# Fitting a nanobody around a tyrosine on a plant ARMC9 protein

A tyrosine on one of the target's helices is the landmark of this site, with three consecutive residues of the starting nanobody gathered around it. The target is an ARMC9 CTLH-like domain-containing protein from flowering plants (Mesangiospermae), possibly just one domain of it.

Target sequence: MVLITTFSKLEVSILRYYIVQAVQFGRKDKLTEFFGIYGNDLLQSGQDWTPWFAIPYLKNPSLDPQFRVYFSREWFDALHLSFRNFLSEIFNGTHILQQKLCLMF

Starting nanobody: QVQLQESGGGLVQAGGSLRLSCAASGRTLGKFVVGWYRQAPGKERELVATITPDFLTLYADSVRGRFTIARDNAKNTVYLQMNSLNPEDTAVYYCNAFGYDDDDDVTRTYWGQGTQVTVSS

Co-folded model of the target and the binder:
Amino acid sequence: MVLITTFSKLEVSILRYYIVQAVQFGRKDKLTEFFGIYGNDLLQSGQDWTPWFAIPYLKNPSLDPQFRVYFSREWFDALHLSFRNFLSEIFNGTHILQQKLCLMF
Amino acid sequence: QVQLQESGGGLVQAGGSLRLSCAASGRTLGKFVVGWYRQAPGKERELVATITPDFLTLYADSVRGRFTIARDNAKNTVYLQMNSLNPEDTAVYYCNAFGYDDDDDVTRTYWGQGTQVTVSS
Repeated sequence: MVLITTFSKLEVSILRYYIVQAVQFGRKDKLTEFFGIYGNDLLQSGQDWTPWFAIPYLKNPSLDPQFRVYFSREWFDALHLSFRNFLSEIFNGTHILQQKLCLMF
Repeated sequence: QVQLQESGGGLVQAGGSLRLSCAASGRTLGKFVVGWYRQAPGKERELVATITPDFLTLYADSVRGRFTIARDNAKNTVYLQMNSLNPEDTAVYYCNAFGYDDDDDVTRTYWGQGTQVTVSS
């Protein structure tokens, strides 16, 4: 349960990181492609993705109050920590599965 | 600076169709992400469909396959064709435009006043 919730939040953050990186490298084509492939799935996720669909058409999203936080070092550092914590939970989950297999024998 | 006017709502029987229009004045919608939202009594407003300046369309699961969003930039108008309506589609429908206005660095959000859609069984 905690792992599933952590994965969902991490997935949202990684996708937003991808969008921010595409903006910073001037790759509007990658944003259009990304939303064409994943846009409807994003709408189903329970997160409000609607403002993010406008990012390819914004002149400077790093200055917009709504998006500015995602271009900050503080946000990236929090994402990095969350990713490390998620990897630690994956290794713990793998260990628990191995213990269960041993008990079955 | 942008004014949005919805029209086309009304009373329709289940299984019927309606076409909503969102006409803009003031500025062109061509650079805006335009969406239709709906709000049923006692519920939160939810996104129904959206269309980007590059004509990418996206839909909520509850309406996919039944509703179609389209834009006509020459008429500065966005449409929502609603087919196979059921009573759960009953709501006030709002047009929303989100994006830049004349290339400034600040996004703008504009809402229409809404149009009532009522689907009777």

Every complex here is modelled, so all contacts and binding outcomes are predictions rather than measurements. Each round makes swaps in the template, meaning the best design so far. Numbering runs sequentially along each chain, not by an antibody scheme, and the landmark is target Y57.

## Across the binding loops

Round 1. Which way does binding move with V33Y + Y100V? In the binder, V33 of CDR1 rests on target A54, while Y100 of CDR3 lies against target L58 and K59 and hydrogen-bonds to the K59 backbone.

Prediction: binding deteriorates, and the starting design remains the template. No reliable pose emerges, so contacts cannot explain the loss or assign it to either swap.

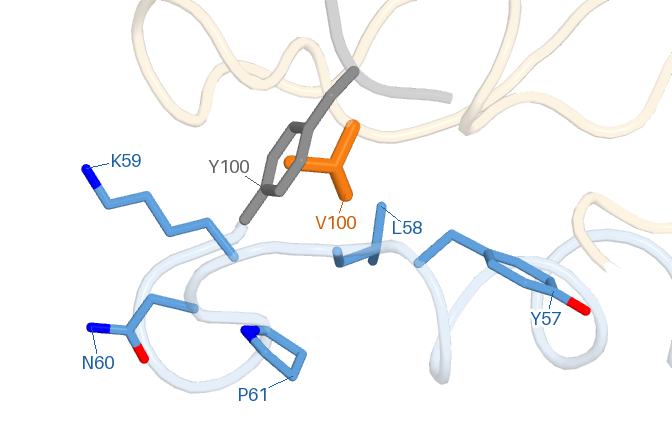
Y100V laid onto the earlier pose near target Y57, L58 and K59, with the old side chain gray, the new one orange and target residues blue. These views use one predicted model apiece and draw its polar contacts as dashes; the text follows the consensus of the predictions, so the two can differ.

Round 2. Does T50S + Y59N weaken or strengthen the grip? In CDR2, binder T50 touches target F53, and binder Y59 uses its backbone to hydrogen-bond with target N40 and Q44.

Prediction: neither, the grip is essentially unchanged, and the template stays. Serine loses the F53 contact, and asparagine keeps only the bond to N40. The lost contacts appear dispensable here.

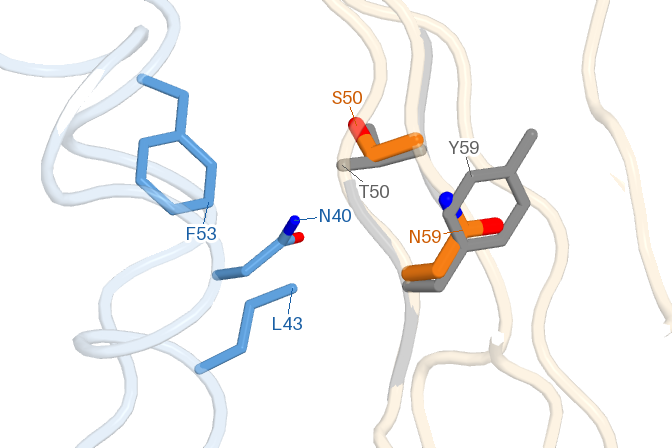
Y59N and T50S beside target N40, L43 and F53.

Round 3. How does T52K + L56I affect binding strength? Binder T52 sits against target Y57, and binder L56 covers target F35 and G36.

Prediction: binding strength drops sharply. The variant cannot be placed with confidence. A long, charged lysine may fit poorly beside the tyrosine, but the isoleucine could also be responsible.

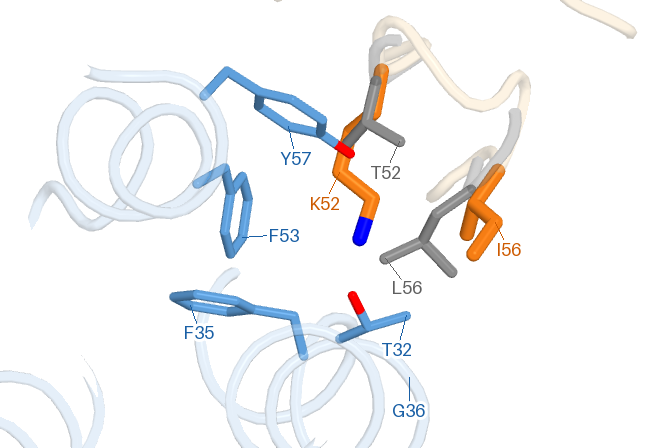
T52K and L56I with target F35, G36, F53 and Y57.

Round 4. What does Y100L + T107S do to the strength of the complex? Binder Y100 meets target L58 and K59. Binder T107 leans on target L58 and D64, bonding to D64 through both backbone and side chain.

Prediction: the pair strengthens it and enters the template. Leucine keeps the packing without tyrosine's hydrogen bond, and serine keeps the bonds to D64. Elsewhere, binder F98 reaches target Q66 and F67, and binder Y37 bonds to target T50. Trimming these side chains may let CDR3 settle closer.

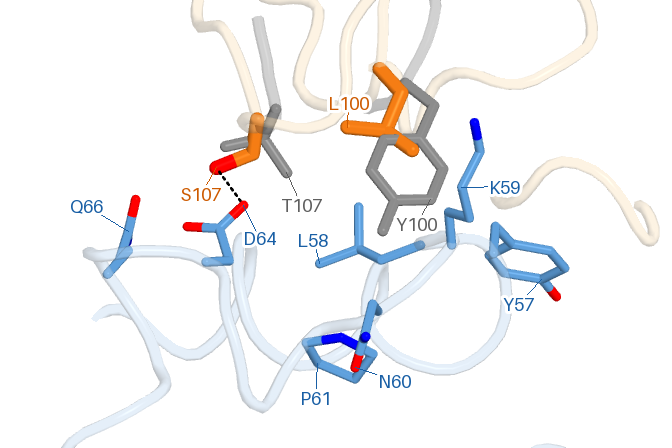
Y100L and T107S near target L58, K59, D64 and Q66.

Round 5. Does binding rise after K31R + T52Y? Binder K31, in CDR1, only grazes target Y57, whereas binder T52 presses against it.

Prediction: no, it falls steeply. There is no dependable pose to inspect. Crowding by a larger residue at binder position 52 would also fit round 3, though neither round isolates it.

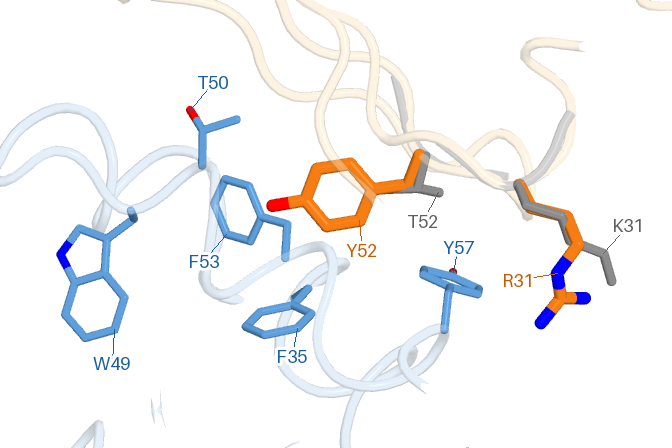
T52Y and K31R laid onto the earlier pose near target F35, F53 and Y57.

Round 6. In which direction does T57A + L100E shift binding? Binder T57, in CDR2, has no lasting contact with the target, and binder L100 rests on target L58 and K59.

Prediction: binding improves, and both swaps join T107S in the template. Alanine makes no steady contact either. Glutamate touches target L58 and restores the hydrogen bond to the K59 backbone, despite the like charge of target D64 nearby. Binder D105 trades a salt bridge with target K59 for packing and a hydrogen bond with N60. These new polar contacts plausibly help, but neither swap is tested alone.

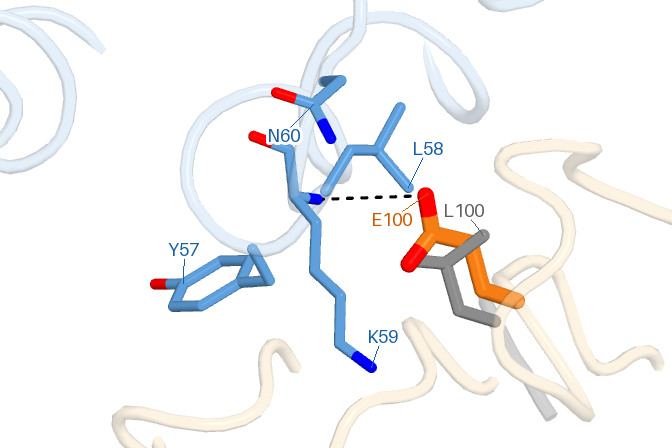
L100E beside target Y57, L58, K59 and N60.

## CDR2 on the helical face

Round 7. Does D54L + L58Q loosen or tighten the grip? Binder D54 both touches and hydrogen-bonds to target Y57. Binder L58 lies across target G39, N40 and F53.

Prediction: it loosens the grip greatly. The new leucine still touches Y57 but cannot bond to its hydroxyl. Glutamine bonds to the target backbone at F35 and N40, while binder T50 loses target F53. The missing bond to the tyrosine, or the cost of burying a polar amide, may outweigh the gains.

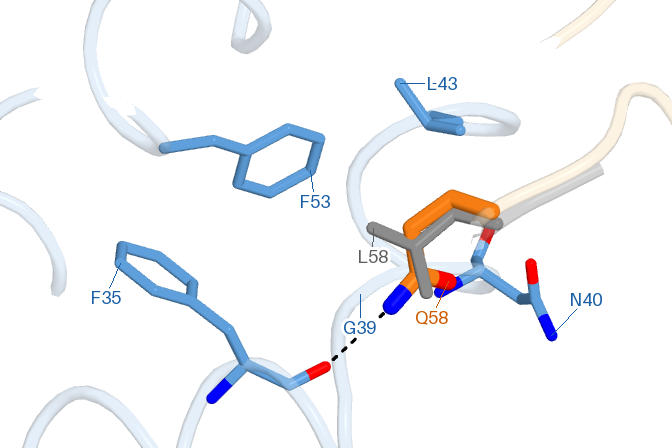
L58Q among target F35, G39, N40, L43 and F53.

Round 8. What is the impact of T52L + L58N on binding strength? Binder T52 contacts target Y57, and binder L58 covers target G39, N40 and F53.

Prediction: binding strength decreases. Leucine reaches both F53 and Y57, but binder D54 stops packing against the tyrosine. Asparagine bonds to the N40 backbone and touches target L43 in place of F53. As in round 7, an amide may be a poor substitute for leucine on this largely nonpolar patch.

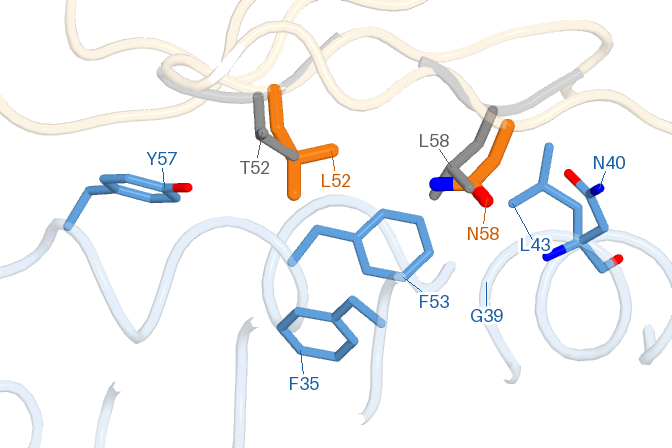
L58N and T52L with target N40, L43, F53 and Y57.

## The target loop and its neighboring helices

Round 9. What happens to the strength of the complex with L56F + D105Y? Binder L56 sits on target F35 and G36. In CDR3, binder D105 touches target N60 and L63 and hydrogen-bonds to N60.

Prediction: the complex weakens. Phenylalanine keeps leucine's partners, and tyrosine spreads over target K59, N60 and L63 without the bond to N60. Binder V33 also loses contact with target F53. Those losses may count for more than the hydrogen bonds gained elsewhere.

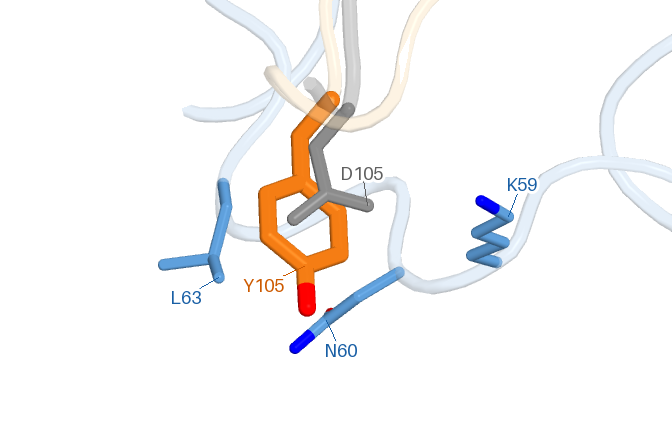
D105Y beside target K59, N60 and L63.

Round 10. Does T50L + S107N raise binding? Binder T50 touches target F53. Binder S107 bonds to target D64 through its backbone, and to D64 and Q66 through its hydroxyl.

Prediction: no, binding falls. Leucine still meets F53, though binder V33 no longer does. Asparagine keeps a side-chain bond to D64 but loses the backbone bond and the link to Q66, suggesting that it seats less well than serine.

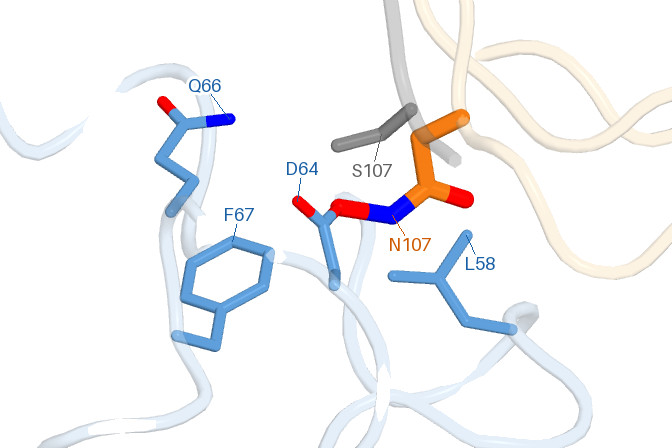
S107N near target L58, D64, Q66 and F67.

Round 11. Which way, if any, does Y59A + E100Q move binding? The backbone of binder Y59 bonds to target N40 and Q44. Binder E100 touches target L58 and bonds to the K59 backbone, close to the negative D64.

Prediction: there is no clear change, so the template stays. Alanine keeps the backbone bond to N40, suggesting that the ring matters little. Glutamine keeps glutamate's contacts and bonds to D64, but binder D105 lets go of target N60. The gain and the loss may cancel.

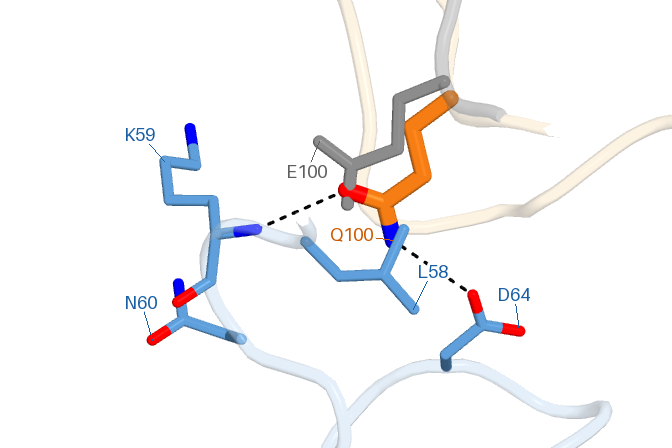
E100Q with target L58, K59, N60 and D64.

Round 12. Is the grip weaker or stronger with E100N + S107Y? Binder E100 holds the backbone of target K59, and binder S107 bonds to target D64 and Q66.

Prediction: it is much weaker. The shorter asparagine only brushes the target. Tyrosine lies against target L58, D64 and F67 and bonds to the N60 backbone, but serine's bonds are gone and binder F98 loses F67. Too little reach at one position and too much bulk at the other is a likely reading.

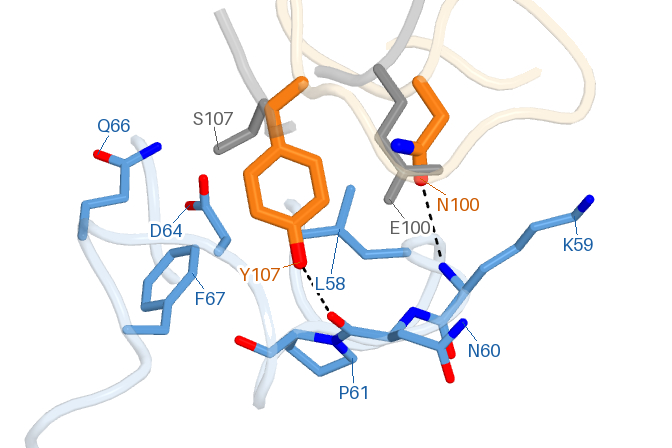
S107Y and E100N near target L58, K59, N60, D64 and F67.

## Around Y57 and its flanks

Round 13. How does binding strength respond to T52V + E100W? Binder T52 rests on target Y57, while binder E100 meets target L58 and the K59 backbone.

Prediction: binding strength decreases sharply. Valine still touches Y57, and tryptophan lies on target L58 and K59 without the backbone bond. Leucine at binder position 100 also lacks that bond, so tryptophan's bulk or the removal of threonine's hydroxyl may add to the cost.

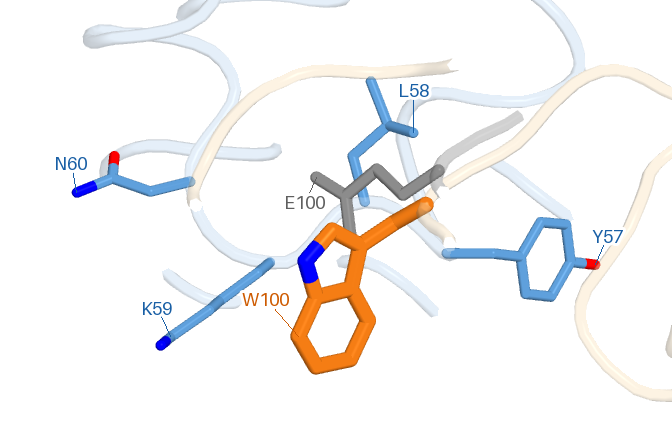
E100W beside target Y57, L58, K59 and N60.

Round 14. What does P53V + E100W do to the complex? Binder P53 nestles against target Y57, and binder E100 bonds to the backbone of target K59.

Prediction: it weakens the complex greatly. Valine keeps contact with Y57, but binder T52 loses it. Tryptophan again packs without bonding, and binder D105 loses its bond to target N60. Two large drops cast suspicion on tryptophan, although each comes with a change beside Y57.

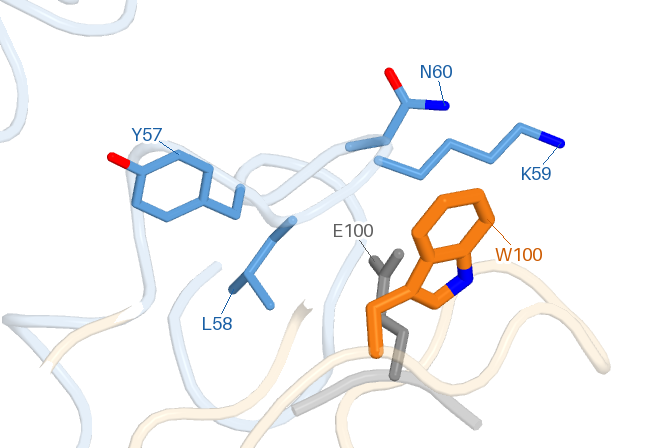
E100W in this variant, with target Y57, L58, K59 and N60.

Round 15. Does binding go up with V33Y + P53T? Binder V33 sits against target F53 and A54, and binder P53 against target Y57.

Prediction: no, it falls a long way. The nanobody adopts a different pose, with the new tyrosine on target A78 and the threonine making no steady contact. Together with round 1, this suggests that the original pose has little room for a ring at binder position 33.

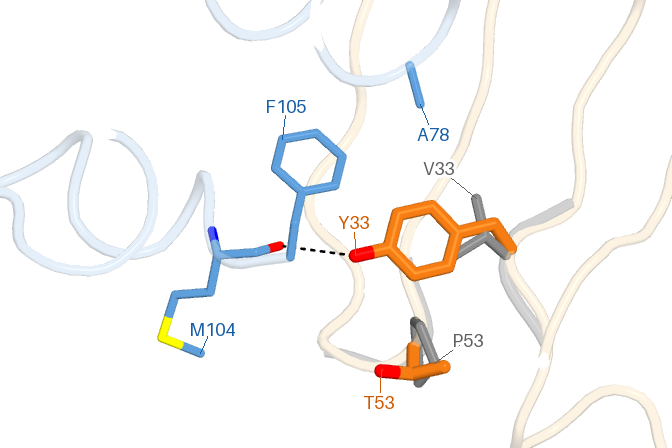
V33Y and P53T, with the old binder laid onto the new pose near target A78, M104 and F105.

Round 16. In which direction does binding change with Y59M + S107V? Binder Y59 makes backbone bonds to target N40 and Q44, and binder S107 bonds to target D64 and Q66.

Prediction: binding deteriorates. Methionine keeps only the N40 bond, as the tolerated asparagine and alanine do. Valine touches target L58 and D64 but forms none of serine's hydrogen bonds, making it the likelier cause.

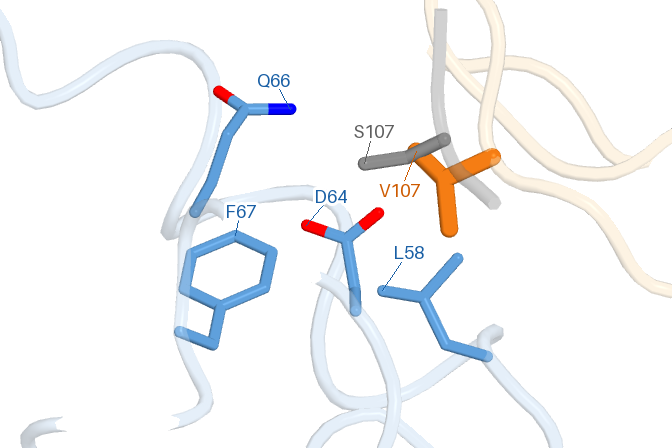
S107V near target L58, D64, Q66 and F67.

## The whole interface

The best design is the round 6 template, which carries T57A + Y100E + T107S relative to the start. It is predicted to bind far better than the starting nanobody, with moderate confidence in the modelled interface.

Final nanobody: QVQLQESGGGLVQAGGSLRLSCAASGRTLGKFVVGWYRQAPGKERELVATITPDFLALYADSVRGRFTIARDNAKNTVYLQMNSLNPEDTAVYYCNAFGEDDDDDVSRTYWGQGTQVTVSS

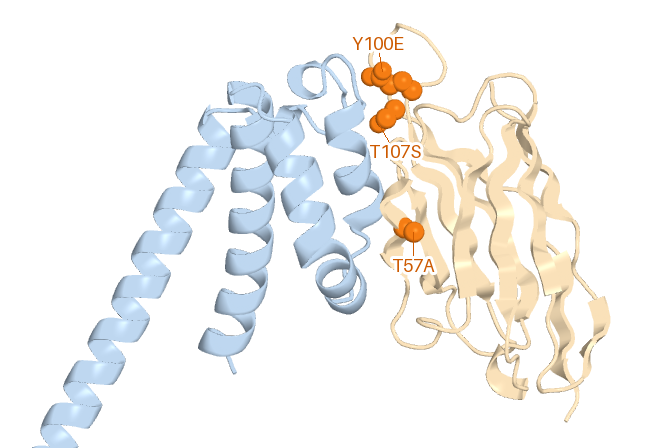
The final complex, with the target pale blue, the binder pale orange and the side chains that differ from the start as orange spheres.

What does this target want? On its helices, the predictions favor keeping binder T52, P53 and D54 around target Y57, offering compact packing and a hydrogen bond. They also favor nonpolar cover nearby: leucines at binder positions 56 and 58, a small valine at 33, and F98, which is never swapped. Binder position 59 works through its backbone and appears tolerant.

Along the target loop, the predictions favor well-placed hydrogen bonds. That means a small serine at binder position 107 for target D64 and Q66, aspartate at 105 for target N60, and glutamate or glutamine at 100 to reach the backbone of target K59.

They disfavor tyrosine at binder position 33, replacing the threonine at 52, amides at 58, tryptophan at 100 and larger side chains at 107. Because every swap comes paired with another, each of these preferences remains an inference.